Researcher: How does a helical minibinder cover a site that mixes greasy side chains with flexible loops and charged groups? Burying nonpolar surface pays, but polar groups stripped of water need new partners. The target is a NusG-like N-terminal domain-containing protein from an Acidobacteriota bacterium.

Target sequence: MSSIGQISVPGLMPAAALGQAHWYALQTRPRHEKKVAVELEQKGIASYLPLLAQVHRWTDRSKIVRVPLFPGYVFVSTALSPAVRLAVLQVWGVLAFVGPHKQAEAIPASQIEAVRTLLACDVPFALHSFPKVGQRVRICGGCLDGVEGTLVDCHGERRLVISVETIERSLSISLQGYNVVPV

Starting binder: ESELEELIEEAEEYLEAIKKILKNKKNLMKEIKQEYKEAKEEQGELSEEEEEEYKEWYEIVKEQKKELKELRKEVKKKYKEYKKELKEYRKKNQ

Modelled complex:
Amino acid sequence: MSSIGQISVPGLMPAAALGQAHWYALQTRPRHEKKVAVELEQKGIASYLPLLAQVHRWTDRSKIVRVPLFPGYVFVSTALSPAVRLAVLQVWGVLAFVGPHKQAEAIPASQIEAVRTLLACDVPFALHSFPKVGQRVRICGGCLDGVEGTLVDCHGERRLVISVETIERSLSISLQGYNVVPV
Amino acid sequence: ESELEELIEEAEEYLEAIKKILKNKKNLMKEIKQEYKEAKEEQGELSEEEEEEYKEWYEIVKEQKKELKELRKEVKKKYKEYKKELKEYRKKNQ
């Protein structure tokens, strides 16, 4: 059984290489992230848009609003074939796949899972600049068990920085009360 | 012959998808440009960061269009080659 004469298209990643889904980042227009995520799901393309529930005070009222954690980005989990790439690019508000040159860059699943775990545990966190260097550690125990990140010292306080490297975005949490081990 | 017909059909599908995406992205670039004009009218002057954001969004879409046009060229080339091969095959076997 042989495949002869299959069309070869530059700049598209062959699906036959793995057949497994990988995470990719899409750059979108700001304030279009939710619409993009909905349309991707309607196309059968698994997406993840991390949302933050924020309490906004308005005069004498408080409202809970859900805003994108990383404005201008939506994540997709797919076996990136030429057909899937074109289907994603058809979505209104999608600017491009994030990646060097002409190729989409896969995101390590552990980085996506760290974000999911952080949001699910509802612990305080802050936006952080993308760290240059630091010791890699893993949290042991508690709700954040298994979350990996970079240990940094901020004014005498140990913090864990969780990054999505492809989009150069990071979050930090206090390590007070957590045990960590080197990775 | 059957394999060649499948390749031709696949190429046609890719070309149609690319055509739709290019139209979509042309309209998106117009929208980005219009938003820039409206923001500048409303504020009089945009910060250096705001100016750079609009330029960046526009350039991202422009580069994506360029890549798609190159892909279209390559798919068209293969499409023509497959059609020529099919025509020659049918000529010899008729």

Modeller: The binder lays two helices against that surface. Every structure and outcome here is computed, with no measurement behind it. Each step is compared with the parent, the best design so far.

Researcher: Take Y14F+K25H, both in the binder's first helix. Y14 rests on target V9, P82 and L86, while K25 hydrogen-bonds to the backbone of target L89 and V94.

Modeller: The pair underperforms in silico and is dropped. F14 lies against target P82, A83 and L86, but H25 only grazes its surroundings. Histidine is shorter than lysine and usually uncharged, so the lost backbone bonds are a plausible cost, though the swaps aren't separated here.

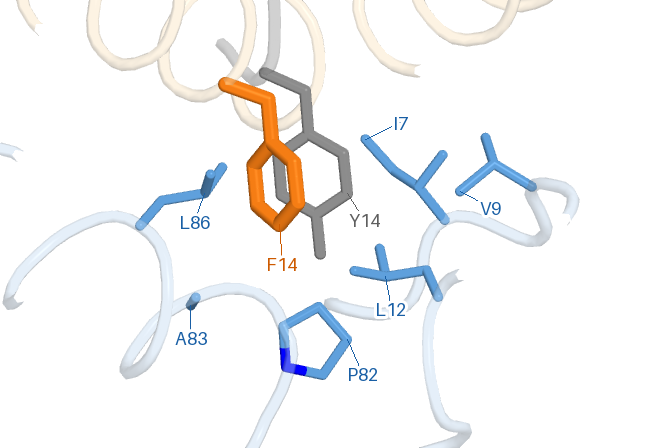
Y14F is shown near target P82, A83 and L86, with the old side chain gray, the new one orange and target residues blue. The close-ups each come from a single predicted structure, whose polar contacts are dashed; the text goes by what most predictions agree on, which may be fewer bonds.

Researcher: What about N27D+E67L? N27 sits against target W92, and E67, in the second helix, forms a salt bridge with target R85.

Modeller: This is predicted to improve binding and becomes the parent. D27 stays on target W92, L67 lies against target K102, and binder K25 gains a backbone hydrogen bond to target V91. Leucine against lysine's hydrocarbon stem may be worth more than the salt bridge, but either swap could be responsible.

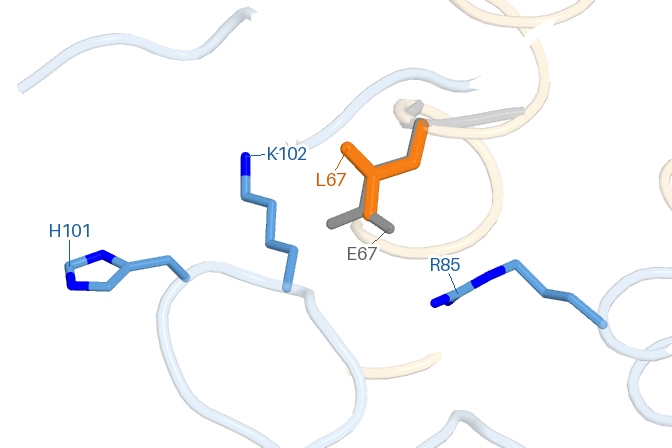
E67L appears with target R85, H101 and K102.

Researcher: And E31D+Q64R? In this parent, E31 just brushes target W92, and Q64 contacts target L89.

Modeller: It is expected to be a much weaker binder, so the parent stays. No reliable pose emerges, leaving no new contacts to read. A bulky, charged arginine may fit poorly beside the target's leucine, though the shortened acid could also matter.

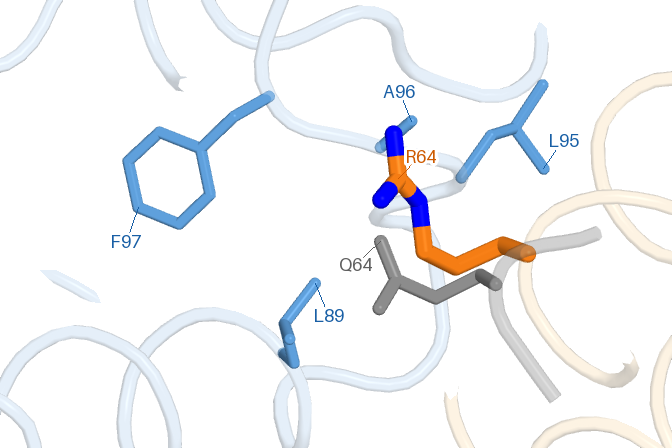
Q64R is drawn with target L89, L95, A96 and F97.

Researcher: Next is V75L+K80R, in the second helix. Neither old residue has a consistent target contact.

Modeller: The variant outperforms the parent in silico and replaces it. L75 reaches target I7, binder A17 now meets target L86, and R80 makes no lasting contact. Leucine's extra reach toward a nonpolar loop residue is an attractive explanation, though both swaps also favor helix formation.

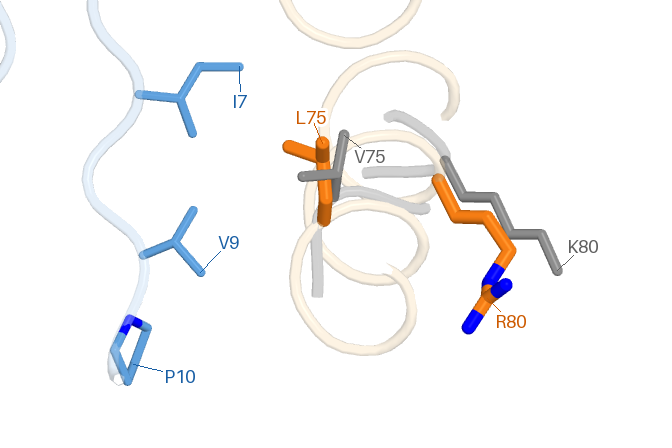
V75L and K80R are shown with target I7, V9 and P10.

Researcher: What does E56N+E81Q do? E56 skims target Q27, and E81 has no regular partner on the target.

Modeller: Predicted binding is about the same, and the parent is kept. N56 still skims target Q27, Q81 stays unengaged, and binder Y14 picks up target I4. These peripheral charges seem to contribute little.

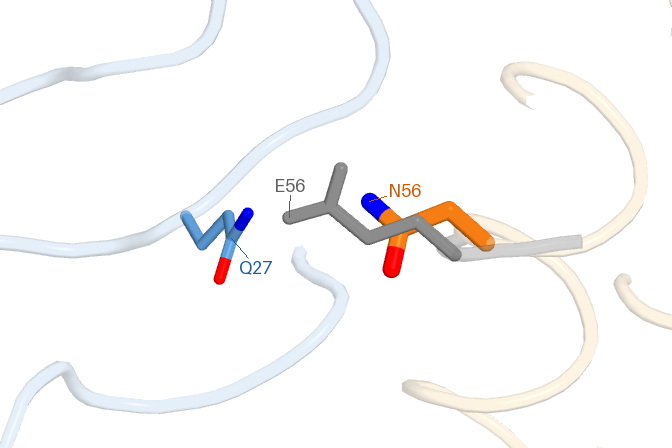
E56N is pictured beside target Q27.

Researcher: Consider Y14F+E56Q. Y14 now rests on target P82, A83 and L86, with E56 at the edge of target Q27.

Modeller: The pair is computed to be neutral and isn't adopted. F14 keeps the same partners, while Q56 drifts out of contact. The ring apparently does the work without its hydroxyl, which points toward K25H as the earlier liability.

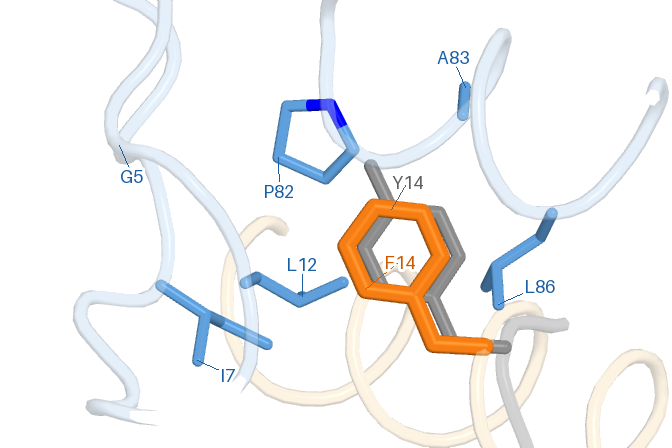
Y14F is displayed with nearby target residues including P82, A83 and L86.

Researcher: How about L7N+K92E? Binder L7 lightly touches target Q6 and I7, and binder K92 has no persistent contact.

Modeller: In silico it performs much like the parent, which stays. N7 grazes target S3, and E92 finds no partner. A leucine so loosely engaged probably has little to lose.

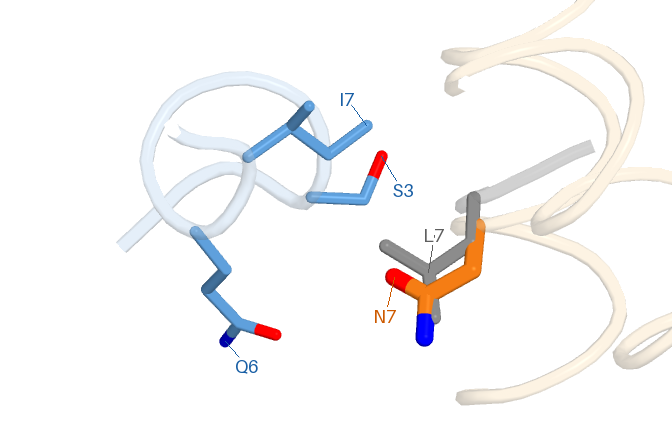
L7N is shown alongside target S3, Q6 and I7.

Researcher: Then N24F+K78N. N24 hydrogen-bonds to the backbone of target Q90 and leans on target W92, while K78 grazes target S8.

Modeller: That is predicted to impair binding severely and is set aside. F24 contacts target Q90, V91 and W92 but cannot make the hydrogen bond, and N78 still grazes target S8. Binder K25 loses its bond to target V91, and binder Y14 loses target A83. I suspect nonpolar contact is a poor substitute for satisfying this loop's backbone, although N24F isn't isolated.

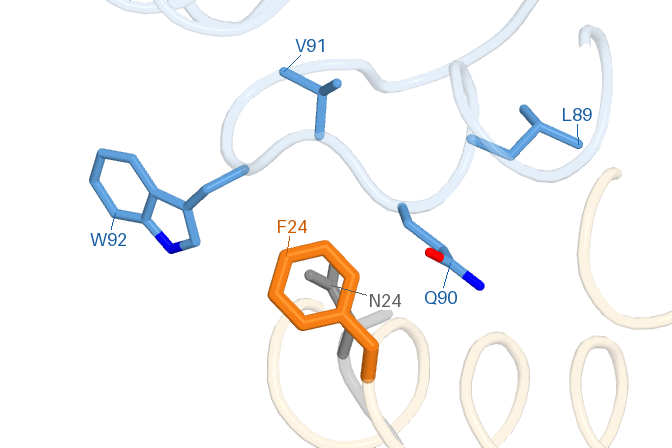
N24F is drawn against target L89, Q90, V91 and W92.

Researcher: What of L7N+E10Q? Binder L7 brushes target Q6 and I7, and E10 lies against target I7.

Modeller: No real change in binding is expected, so the parent stands. Neither new residue holds a target contact, suggesting that this end of the first helix adds little grip.

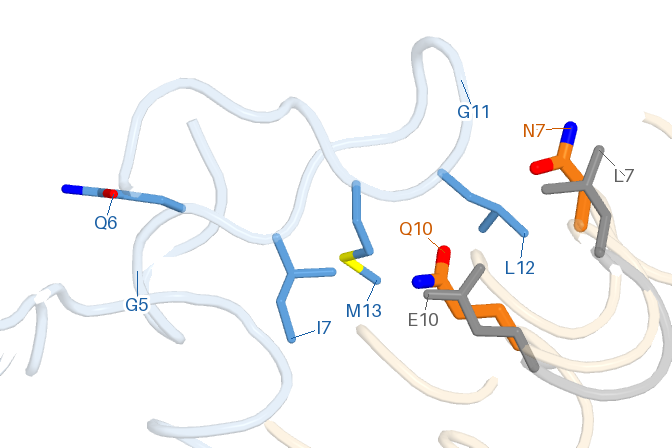
E10Q and L7N appear with target residues including G5, Q6 and I7.

Researcher: Now Y14F+E35R. Y14 covers target P82, A83 and L86, and E35 forms a salt bridge with target R29.

Modeller: This underperforms badly in silico and is discarded. F14 keeps its partners, but R35 puts positive charge next to target R29, and binder E63 loses contact with target K102. Since Y14F was tolerated with this parent, turning attraction into repulsion at position 35 is the likely cause.

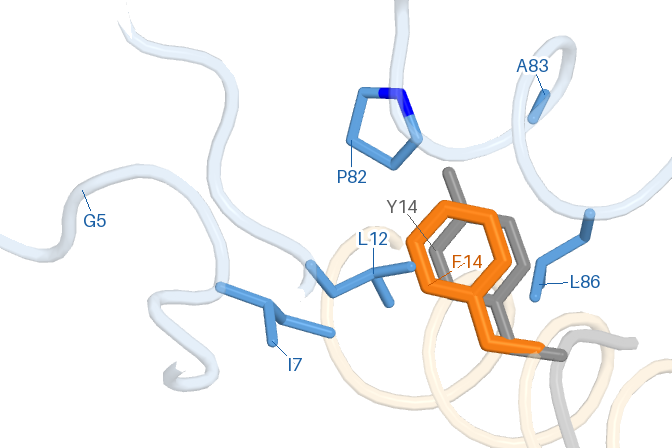
Y14F is seen among target residues including P82, A83 and L86.

Researcher: And E31R+E63A? In the current parent, E31 forms a salt bridge with target R29 and touches target W92. E63 lies along target K102.

Modeller: A weaker binder is expected, and the parent remains. R31 keeps target W92 but has no salt bridge, and A63 makes no steady contact. Both changes remove an acid near a basic target residue, so either could contribute.

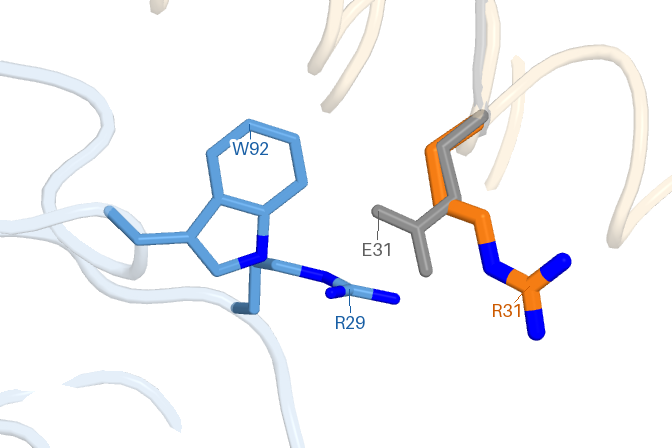
E31R is shown with target R29 and W92.

Researcher: What happens with D27Y+W57V? D27 sits on target W92, and W57 covers target P30 and L95.

Modeller: The computed result is roughly level, so neither is carried forward. Y27 hardly meets target W92, while V57 retains both partners. Binder E53 gains contact with target P30 and a salt bridge to target R31, but binder K25 loses its bonds to target L89 and V91. Gains and losses may cancel, and a large ring doesn't appear essential at 57.

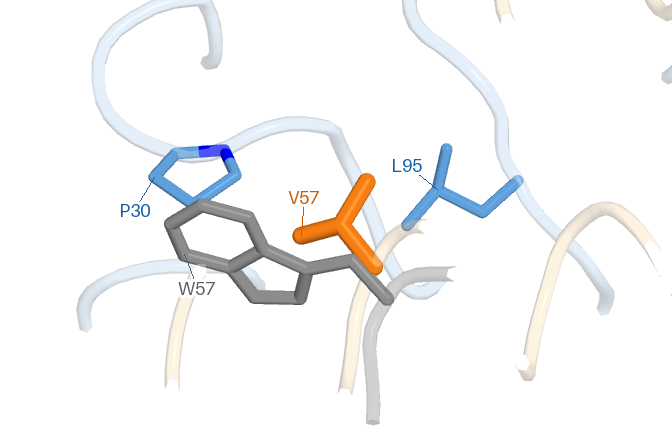
W57V is pictured with target P30 and L95.

Researcher: Take A11D+K20T. A11 only brushes target I7, and K20 does the same with target Q90.

Modeller: Predicted binding hardly moves, and the parent is retained. D11 hydrogen-bonds to target S3, and T20 still brushes target Q90. Elsewhere, contacts appear with target I4, L12 and L95, while others with target P82, L86 and V91 disappear. A new bond to a probably mobile terminus may buy little amid that reshuffling.

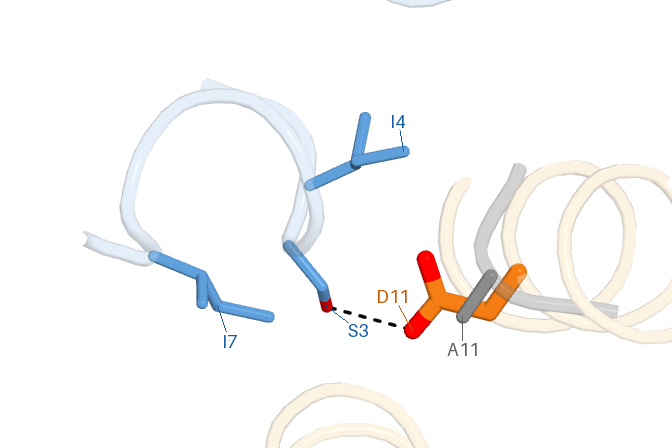
A11D appears beside target S3, I4 and I7.

Researcher: How does E31K+L75W fare? E31 pairs with target R29 and touches target W92, and L75 contacts target I7.

Modeller: It is computed to be unfavorable and is left behind. K31 keeps target W92 without the salt bridge, and W75 fails to settle on the target. Binder L28 gains target L95, while binder A17 loses target L86. Positive charge near the target's arginine could hurt, as could an oversized ring at 75.

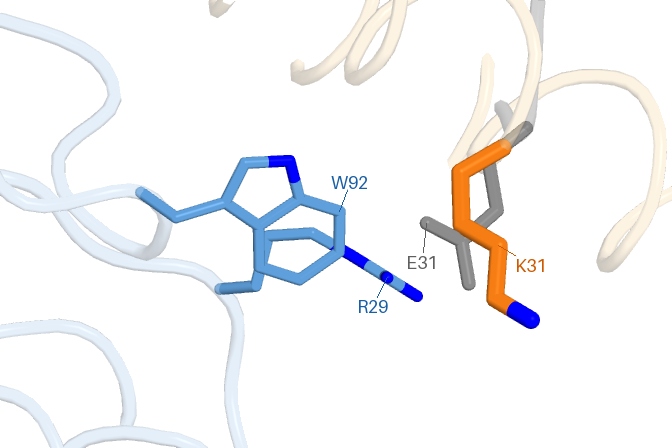
E31K is drawn next to target R29 and W92.

Researcher: What about E10D+E35I? E10 rests on target I7, and E35 has its salt bridge to target R29.

Modeller: Binding is predicted to be greatly impaired, so the parent holds. D10 loses its contact, and I35 scarcely reaches target R29. Position 10 lost that contact harmlessly with glutamine, so the missing salt bridge is the stronger suspect, though aspartate may also weaken the helix.

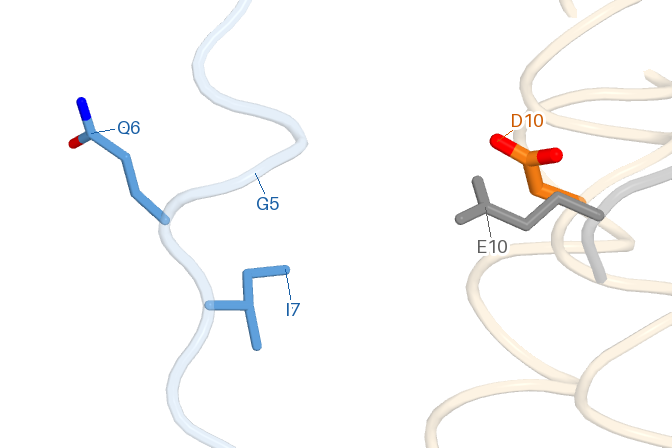
E10D is shown near target G5, Q6 and I7.

Researcher: Consider I60Y+L67D, in the second helix. I60 sits on target Q27 and L95, and L67 on target K102.

Modeller: The pair underperforms by a wide margin in silico and isn't kept. The complex has no dependable pose, so contacts can't explain the result. Tyrosine might crowd the target's strands, or aspartate might sacrifice nonpolar contact and helix stability.

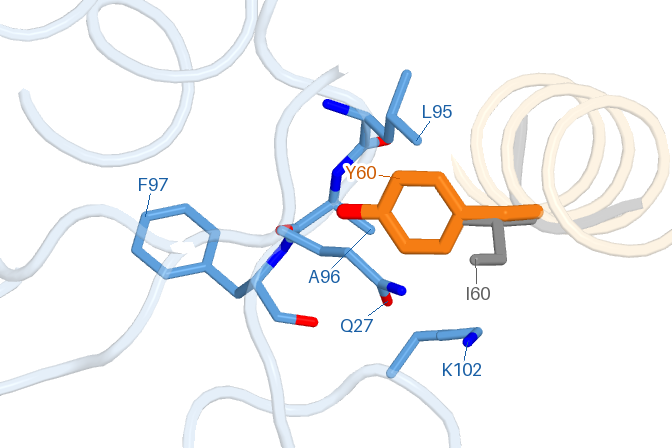
I60Y, laid onto the parent's pose, is shown with target Q27, L95, A96, F97 and K102.

Researcher: And L28F+Y82D? L28 nestles against target R29 and W92, while binder Y82 grazes target I7.

Modeller: This is expected to be a weaker binder, and the parent stays. The pose shifts, F28 meets target L95 instead, and D82 has no steady contact. Binder W57 loses target L95, and binder K25 its bond to target V91. The bigger ring may displace its neighbors, although Y82D could share the blame.

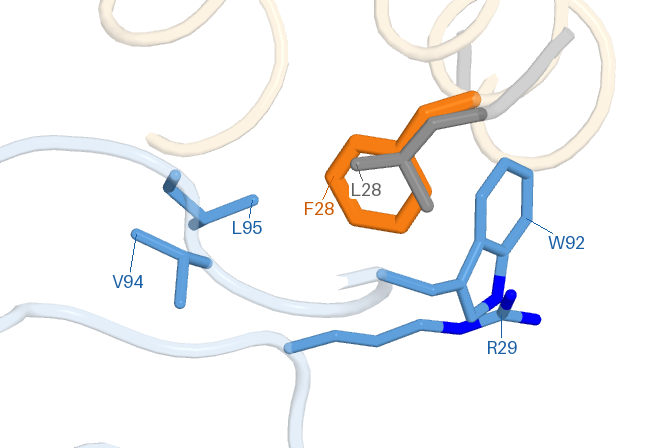
L28F is displayed with target R29, W92, V94 and L95.

Researcher: What does E10K+E31T do? E10 touches target I7, and E31 contacts target W92 while pairing with target R29.

Modeller: It is computed to be about even with the parent and isn't adopted. K10 keeps target I7, and T31 keeps target W92 without a salt bridge. That bridge therefore looks dispensable. The earlier losses with arginine and lysine at 31 may reflect added positive charge or their accompanying swaps.

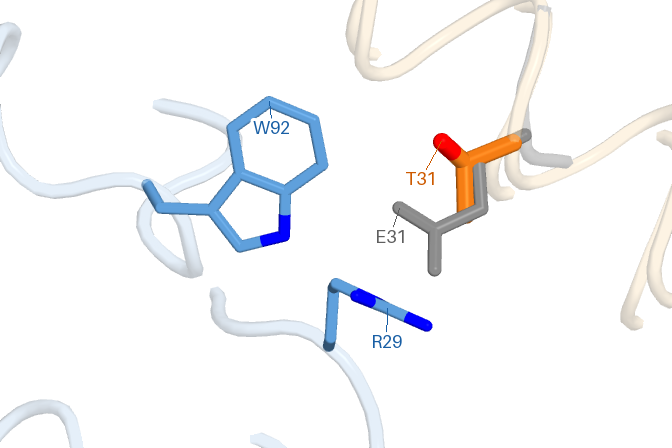
E31T is pictured with target R29 and W92.

Researcher: Which design comes out best overall?

Modeller: The one carrying N27D+E67L+V75L+K80R. It has a confidently modelled interface and is expected to be a much stronger binder than the start.

Final binder: ESELEELIEEAEEYLEAIKKILKNKKDLMKEIKQEYKEAKEEQGELSEEEEEEYKEWYEIVKEQKKLLKELRKELKKKYREYKKELKEYRKKNQ

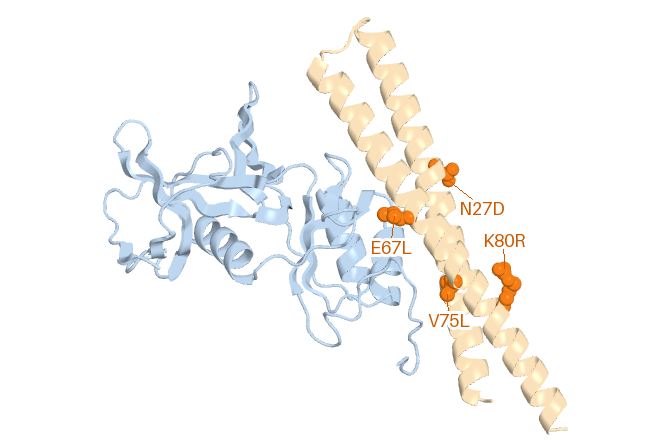
The whole final complex is shown with the target pale blue, the binder pale orange and side chains that differ from the start as orange spheres.

Researcher: So what does this target want from a binder?

Modeller: The predictions favor nonpolar coverage with specific polar anchors. An aromatic ring at binder 14, along with A17, I18 and I21, covers the target helix around L86. Binder 57, I60 and V61 cover target L95, with valine tolerated at 57. Leucines at binder 28, 67, 71 and 75 extend the contact, though position 71 was never varied.

The apparent anchors are binder N24 and K25, donating hydrogen bonds to the target backbone from L89 to V94, and binder E35, pairing with target R29. Binder 7, 10 and 56 look more forgiving.

Because the swaps come in pairs, the cautions are inferences. The predictions favor avoiding positive charge at binder 31 and 35, loss of the acid at 35, bulky replacements at 24, 28, 60, 64 and 75, and short substitutes such as histidine at 25 or aspartate at 67.